# Redesigning a minibinder for a Chitinophaga helix-turn-helix protein

The target is a Cro/C1-type HTH DNA-binding domain-containing protein from Chitinophaga.

Target sequence: MAAKKTGYETIKVLIEAGHIKQFEQIFDTVSRTNMAKDLGMNYQTFIYRLNRPVAFTLDQLFAIAKLVGVERRVIIDLVINQVDSKKRGKS

Starting minibinder: NKKKKLKKKIEEYKEMREMMREIAKKHPGKEGIRKIKVLTELVKNTIKDEEEEDEELSEYEKKMMKELAEEALKLAEILIKELEKKLQ

A model of the two together, with the target as the first chain:
């Protein structure tokens, strides 16, 4: 198992290519456990916030942006899109 | 370094305010209102976490961070009201 790593670079590439448009899609590529560890977050807290992304703090979302290597607004847009998708029902 | 942390927070909230303005410009109507409300919730949850922090923040630094967050929330309220007027 190695160091972390290629998962985050892959997420960056997929975001830039338009394949990741919602926050939860990040976790198709990087494990939830690894990201919680990299953020220094309790795992159960991290999972709760993944299910309700507005519960993340700005500091936590900006840390995710740094891990992935994208601009802060990119991560914020993914959160916004996730919340909007849920409010407009099933799509 | 405490001064570095406050300066970083100033820049982070400045970026948040810019995002709110861009959303209001790009997404008139109900869509913009919903998106700005998401940012409002993120700001509110950030304030809550900072108040619960048992770290080395002085009472002055906590006050300044709360004022930065309140400034962002005031902008969000103004932009939402402007968008609501355009819906009429």

All structures and binding effects here are model predictions, so experiments might tell a different story.

1. What does Glu22→Asp + Thr46→Met do to the starting binder? Predicted affinity decreases sharply, so the start remains the working design. Asp22 keeps the salt bridge to target Arg73. Met46 still touches target Leu58, but loses threonine's hydrogen bond to that residue's backbone and its contact with target Thr57. Methionine has no hydroxyl to offer, which makes it the likelier culprit.

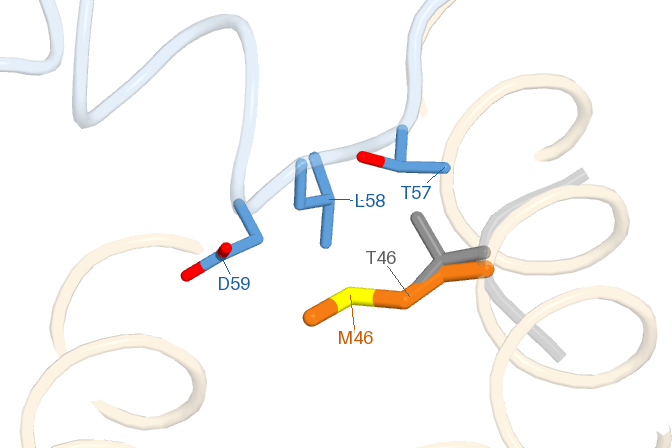
Thr46→Met beside target Thr57, Leu58 and Asp59, with the old side chain gray, the new one orange and the target's residues blue. These views use one predicted model apiece and draw its polar contacts as dashes; the discussion ignores those that don't recur across predictions.

2. How does Glu12→Asn + Glu41→Val + Thr46→Val fare? This mutant is a much poorer predicted binder. Asn12 trades a salt bridge with target Arg72 for a hydrogen bond to target Asp59, while Val41 stays against target Val54. Val46 has threonine's shape without its hydroxyl, and it only grazes target Leu58. The missing backbone hydrogen bond is again a suspect.

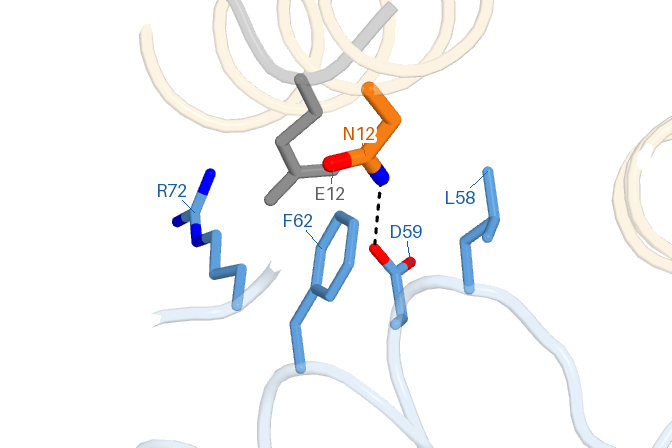
Glu12→Asn with target Leu58, Asp59, Phe62 and Arg72.

3. What about Glu12→Asn + Met16→Trp + Thr46→Tyr? Predicted affinity is far lower. All the new side chains touch target Leu58, but the hydrogen bond to its backbone disappears, as do position 12's contacts with target Phe62 and Arg72. Binder Tyr13 and Leu42 also lose packing, which suggests that the large rings crowd their neighbors.

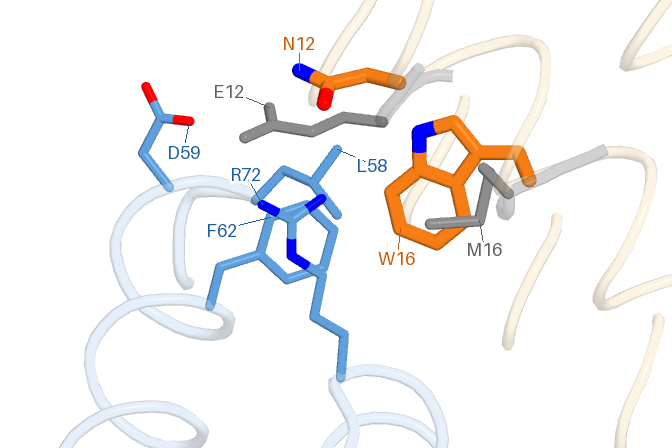
Glu12→Asn + Met16→Trp near target Leu58, Asp59, Phe62 and Arg72.

4. Does Glu12→Gln + Arg34→Glu make a difference? Predicted affinity is about the same, and the working design stays. Gln12 hydrogen-bonds to target Asp59, relieving a meeting of negative charges, but gives up the salt bridge to target Arg72. Reversing the charge at position 34 swaps its partner from target Asp84 to Lys87. These trades may roughly cancel.

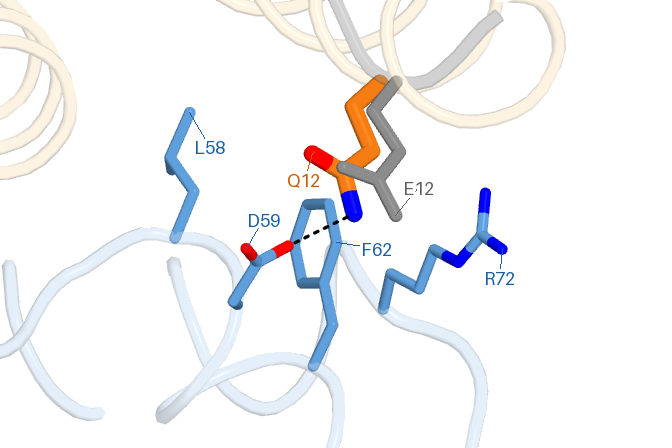
Glu12→Gln among target Leu58, Asp59, Phe62 and Arg72.

5. What follows from Glu12→Asp + Arg34→Val + Leu42→Ala? The combination is predicted to be very harmful. The mutant cannot be placed reliably on the target, so only the old contacts offer clues. Leu42 lay against target Val54, Leu58 and Leu61, a hydrophobic patch that alanine is probably too short to cover. Valine also cannot reproduce Arg34's salt bridge to target Asp84.

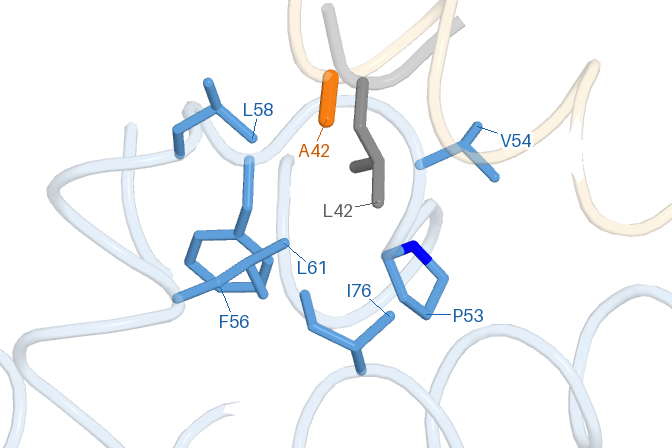
Leu42→Ala with target Val54, Phe56, Leu58 and Leu61.

6. How does the binder respond to Lys9→Phe + Glu18→Ile + Ile23→Trp? Its predicted affinity decreases greatly. Trp23 reaches target Ile76 and Ile80, but binder Leu39 loses its own hold on Ile80, hinting at displacement by the bulky ring. Phe9 and Ile18 find no lasting partner, Lys9's salt bridge to target Asp59 is gone, and binder Lys35 switches from target Asp84 to Asp77.

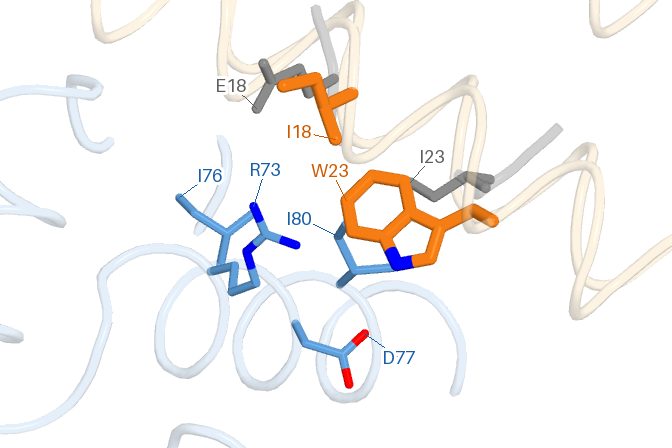
Glu18→Ile + Ile23→Trp beside target Arg73, Ile76, Asp77 and Ile80.

7. What happens when Asn45→Gln + Asp49→Glu lengthens each side chain by a carbon? The pair is predicted to be harmless, though it brings no gain and is not kept. Position 45's hydrogen bond moves from the backbone of target Val54 to that of Ala55. Glu49 preserves the salt bridge to target Arg49 and the contact with target Thr57, so this edge seems to accommodate extra length.

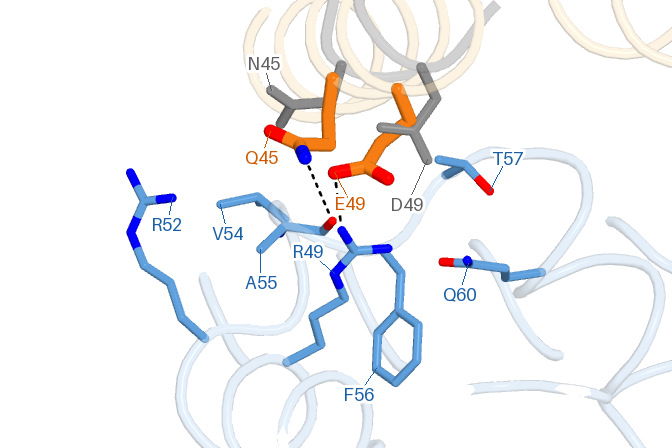
Asn45→Gln + Asp49→Glu with target Arg49, Val54, Ala55 and Thr57.

8. Where does Glu22→Ser + Leu39→Gln + Glu41→Lys lead? The result is a poorer predicted binder. Ser22 drops the salt bridge to target Arg73, and polar Gln39 merely brushes target Ile76 and Ile80, where leucine sat against the latter. Lys41 still meets target Val54. Weaker cover of the hydrophobic isoleucines is a plausible cause, though this mutant does not isolate it.

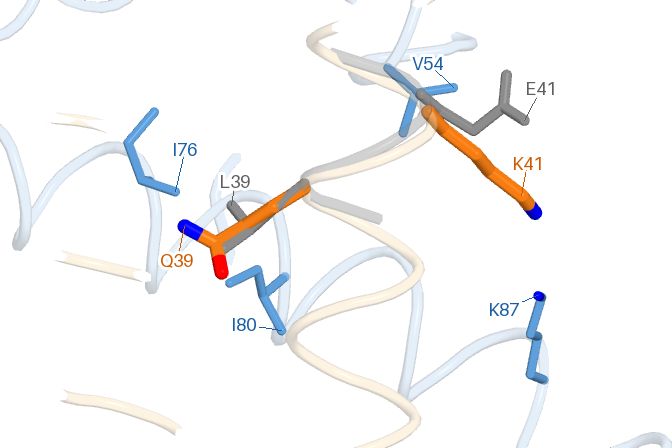
Leu39→Gln + Glu41→Lys near target Val54, Ile76, Ile80 and Lys87.

9. And Lys9→Phe + Glu22→Leu + Leu39→Ile? Predicted affinity hardly moves, leaving the working design in place. The salt bridges to target Asp59 and Arg73 vanish, while Ile39 maintains contact with target Ile80 and binder Met16 gains target Phe62. Those bridges appear dispensable here, perhaps because exposed charges are already well served by water.

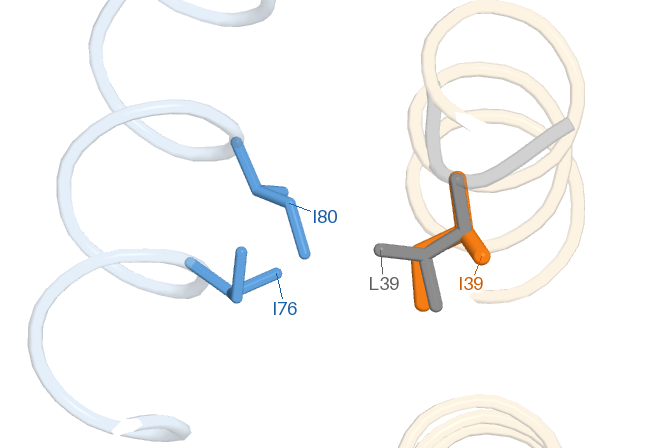
Leu39→Ile beside target Ile76 and Ile80.

10. What is the effect of Glu15→Gln + Glu22→Asp + Lys35→Leu? Predicted affinity is much lower, and no trustworthy bound arrangement emerges. Glu15 had paired with target Arg72, and Lys35 with target Asp84 while leaning on target Ile80. Neutral replacements cannot form those salt bridges, so the first and second helices may loosen together, but there are no new contacts to confirm it.

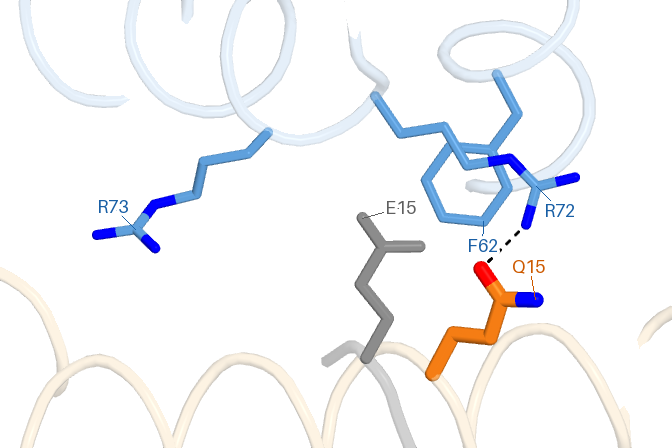
Glu15→Gln with target Phe62, Arg72 and Arg73.

11. How does Glu15→Phe + Met19→Val + Val38→Ile compare? It is a far better predicted binder and becomes the working design. Phe15 lies against target Phe62, Arg72 and Arg73, where an aromatic ring can suit both another ring and the long arginine side chains. Binder Glu11 takes over the salt bridge to target Arg72. Val19 keeps target Arg73 but lets go of Ile76. Ile38 retains target Ile80 and Val83 and adds Asp84, although binder Lys35 loses its bridge there. Broader packing probably explains the gain, but the credit cannot yet be divided.

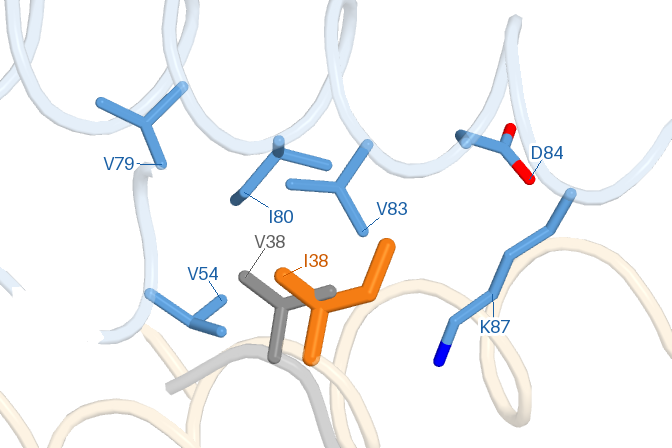
Val38→Ile among target Val79, Ile80, Val83 and Asp84.

12. On this new background, what does Glu12→Gln + Leu39→Tyr + Asn45→Asp do? Predicted affinity decreases. Gln12 hydrogen-bonds to target Asp59, Tyr39 spans target Ile76 and Ile80, and Asp45 pairs with target Arg52. However, position 45 no longer bonds to the backbone of target Val54, binder Lys9 and Glu11 lose their salt bridges, and binder Tyr13 leaves target Leu58. The losses apparently outweigh the additions.

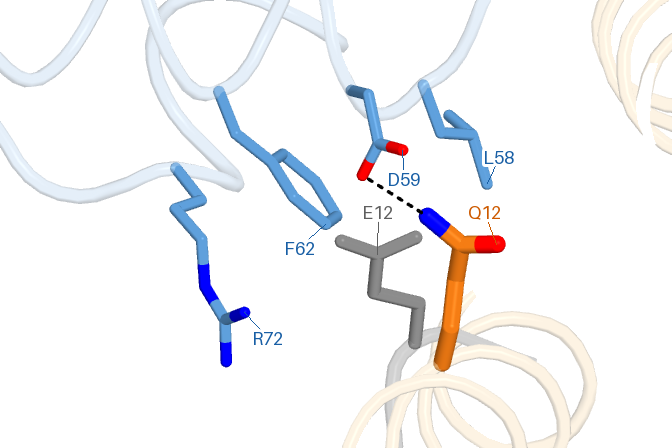
Glu12→Gln near target Leu58, Asp59, Phe62 and Arg72.

13. What comes of Arg34→Gln + Glu41→Gln + Leu42→Ala? These changes are predicted to be strongly harmful. Gln34 lacks the salt bridge to target Asp84, and Gln41 and Ala42 scarcely reach target Val54. Position 42 also loses target Leu61, while binder Thr46 loses its packing against target Leu58. Both mutants carrying Ala42 fare badly, suggesting a need for hydrophobic bulk, although both also replace Arg34.

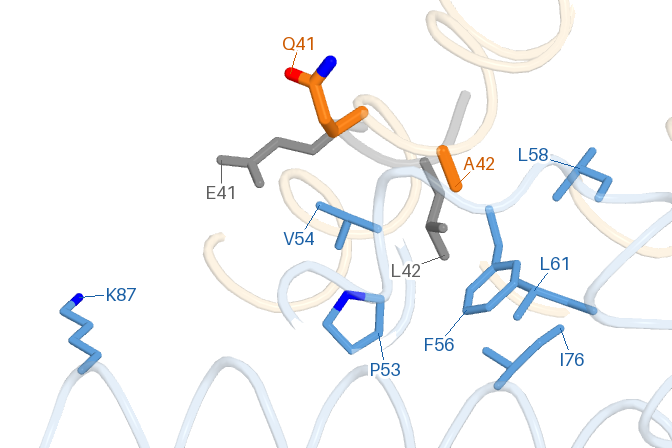
Glu41→Gln + Leu42→Ala with target Val54, Leu58, Leu61 and Lys87.

14. How does Glu22→Trp + Ile38→Val turn out? Predicted affinity is lower. Trp22 rests on target Arg73 without a salt bridge, and Val38 holds target Ile80 and Val83 but no longer reaches Asp84. Since mutant 9 tolerates losing Glu22, the smaller side chain at 38 may be responsible, though tryptophan could carry its own cost.

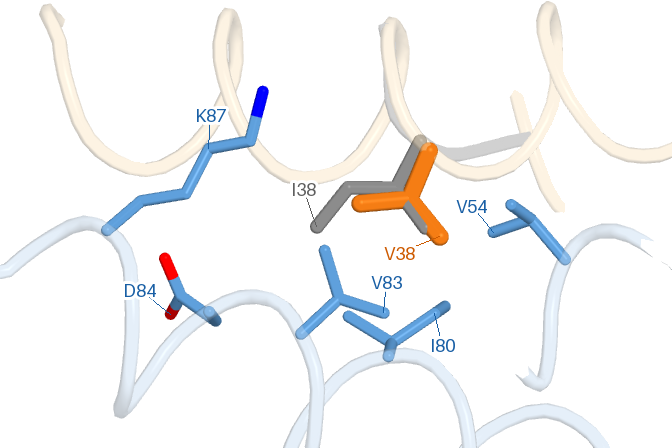
Ile38→Val beside target Ile80, Val83 and Asp84.

15. What does Phe15→Gln + Arg34→Lys bring? The mutant is a much poorer predicted binder. Lys34 conserves the salt bridge to target Asp84, though not the packing against target Arg88. Gln15 touches target Arg72 but loses Phe62 and Arg73, and the salt bridges of binder Lys8 and Glu11 go too. With the change at 34 so conservative, the missing ring is the likelier explanation.

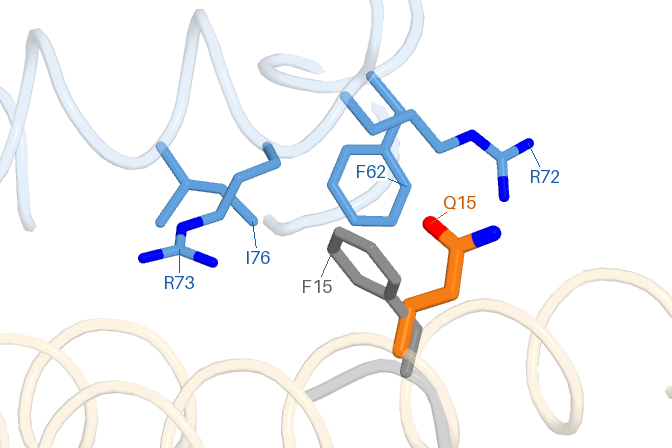
Phe15→Gln with target Phe62, Arg72, Arg73 and Ile76.

16. What happens with Thr46→Asp + Glu50→Phe? Predicted affinity increases, and both changes enter the working design. Asp46 gives up target Thr57 but preserves the hydrogen bond to the backbone of target Leu58, which methionine, valine and tyrosine all lose. Phe50 has no stable partner, yet replacing glutamate removes a negative charge near target Asp59. Reduced repulsion, a good hydrogen-bond acceptor at 46, or both could account for the gain.

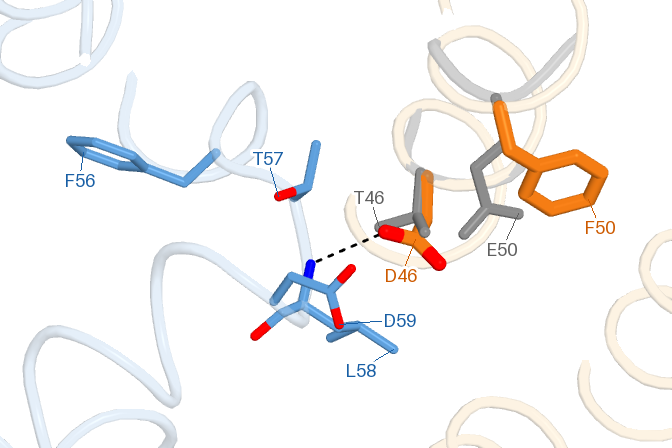
Thr46→Asp + Glu50→Phe near target Phe56, Thr57, Leu58 and Asp59.

17. Does Glu12→Gln + Val19→Ile shift the balance? Predicted affinity is essentially unchanged, so neither change is kept. Gln12 replaces the like-charge encounter with target Asp59 by a hydrogen bond while staying against target Leu58 and Phe62. Ile19 adds target Ile76 to its contact with Arg73. Both look favorable, and the contacts do not explain the lack of benefit.

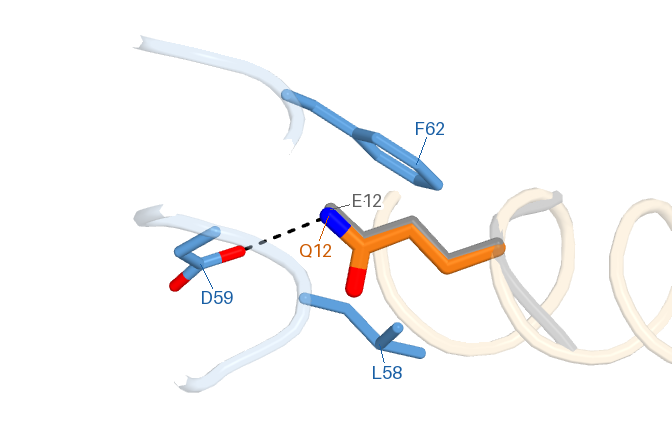
Glu12→Gln beside target Leu58, Asp59 and Phe62.

18. How about Glu12→Asn + Glu22→Ser + Glu53→Asn? The set is predicted to be harmless, with no advantage over the working design. Asn12 hydrogen-bonds to target Asp59, although binder Lys8 loses its salt bridge there. Ser22 holds target Arg73 by a hydrogen bond in place of a salt bridge, and position 53 makes no lasting contact either way. These glutamates seem replaceable by neutral polar residues.

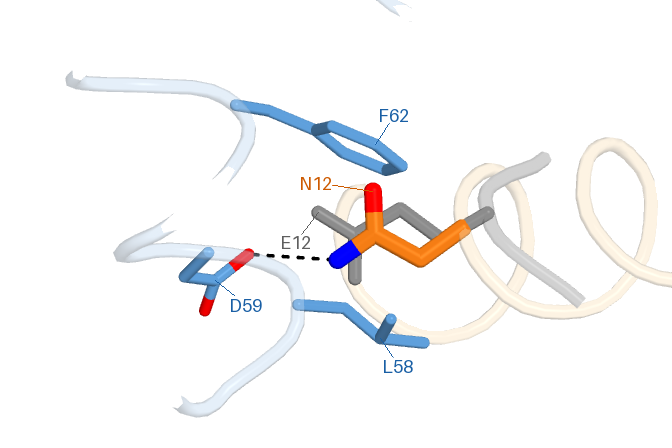
Glu12→Asn with target Leu58, Asp59 and Phe62.

19. What results from Lys8→Arg + Ile23→Leu? Predicted affinity stays about level, and the working design stands. Arg8 keeps the salt bridge to target Asp59 and adds packing there, while binder Lys9 regains its own bridge. Leu23, like isoleucine, only skims target Arg73 and Ile80. Further charge pairing around target Asp59 appears to add little.

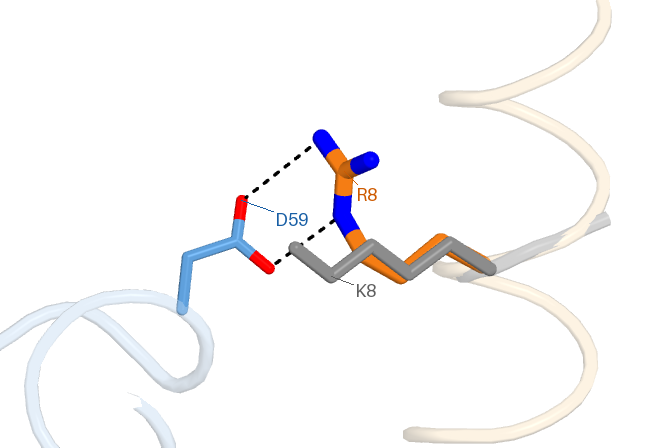
Lys8→Arg beside target Asp59.

The best design overall is mutant 16, a far better predicted binder than the start, with a confidently modelled interface. It carries Glu15→Phe + Met19→Val + Val38→Ile + Thr46→Asp + Glu50→Phe.

Final sequence: NKKKKLKKKIEEYKFMREVMREIAKKHPGKEGIRKIKILTELVKNDIKDFEEEDEELSEYEKKMMKELAEEALKLAEILIKELEKKLQ

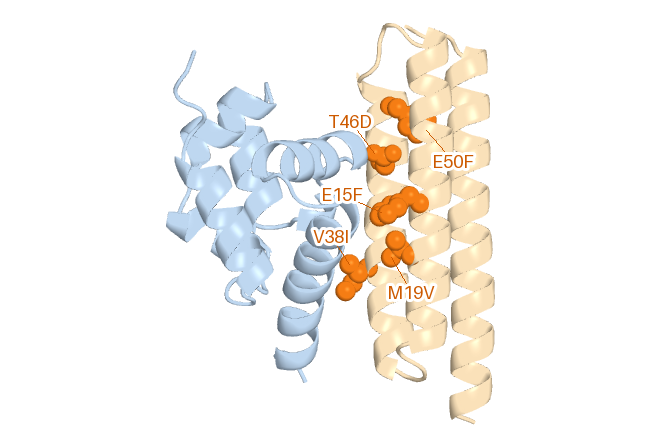
The whole final complex, with the target pale blue, the binder pale orange and the side chains that differ from the start as orange spheres.

So what does this target want from a binder? Every mutant combines changes, so preferences at single positions are inferences. On the binder's first helix, the predictions favor an aromatic ring at 15 against target Phe62, Arg72 and Arg73, with Tyr13 and Met16 covering target Leu58. On the second helix they favor aliphatic bulk: isoleucine at 38 and leucine or isoleucine at 39 around target Ile80, and leucine at 42 against target Val54 and Leu61.

The favored polar anchors reach the target's backbone: an amide at binder position 45 for target Val54 or Ala55, and aspartate or threonine at 46 for target Leu58. Around them, binder Glu11 pairs with target Arg72, Lys8 with target Asp59, and Arg34 and Lys35 with target Asp84. Individual charges at binder positions 9, 12, 22 and 34 look negotiable, and position 50 may be better left uncharged.

The predictions argue against shrinking binder residues 38 or 42, putting glutamine at 15 or 39, and crowding 16 or 23 with tryptophan. They also disfavor side chains at 45 or 46 that give up the hydrogen bonds to the target's backbone.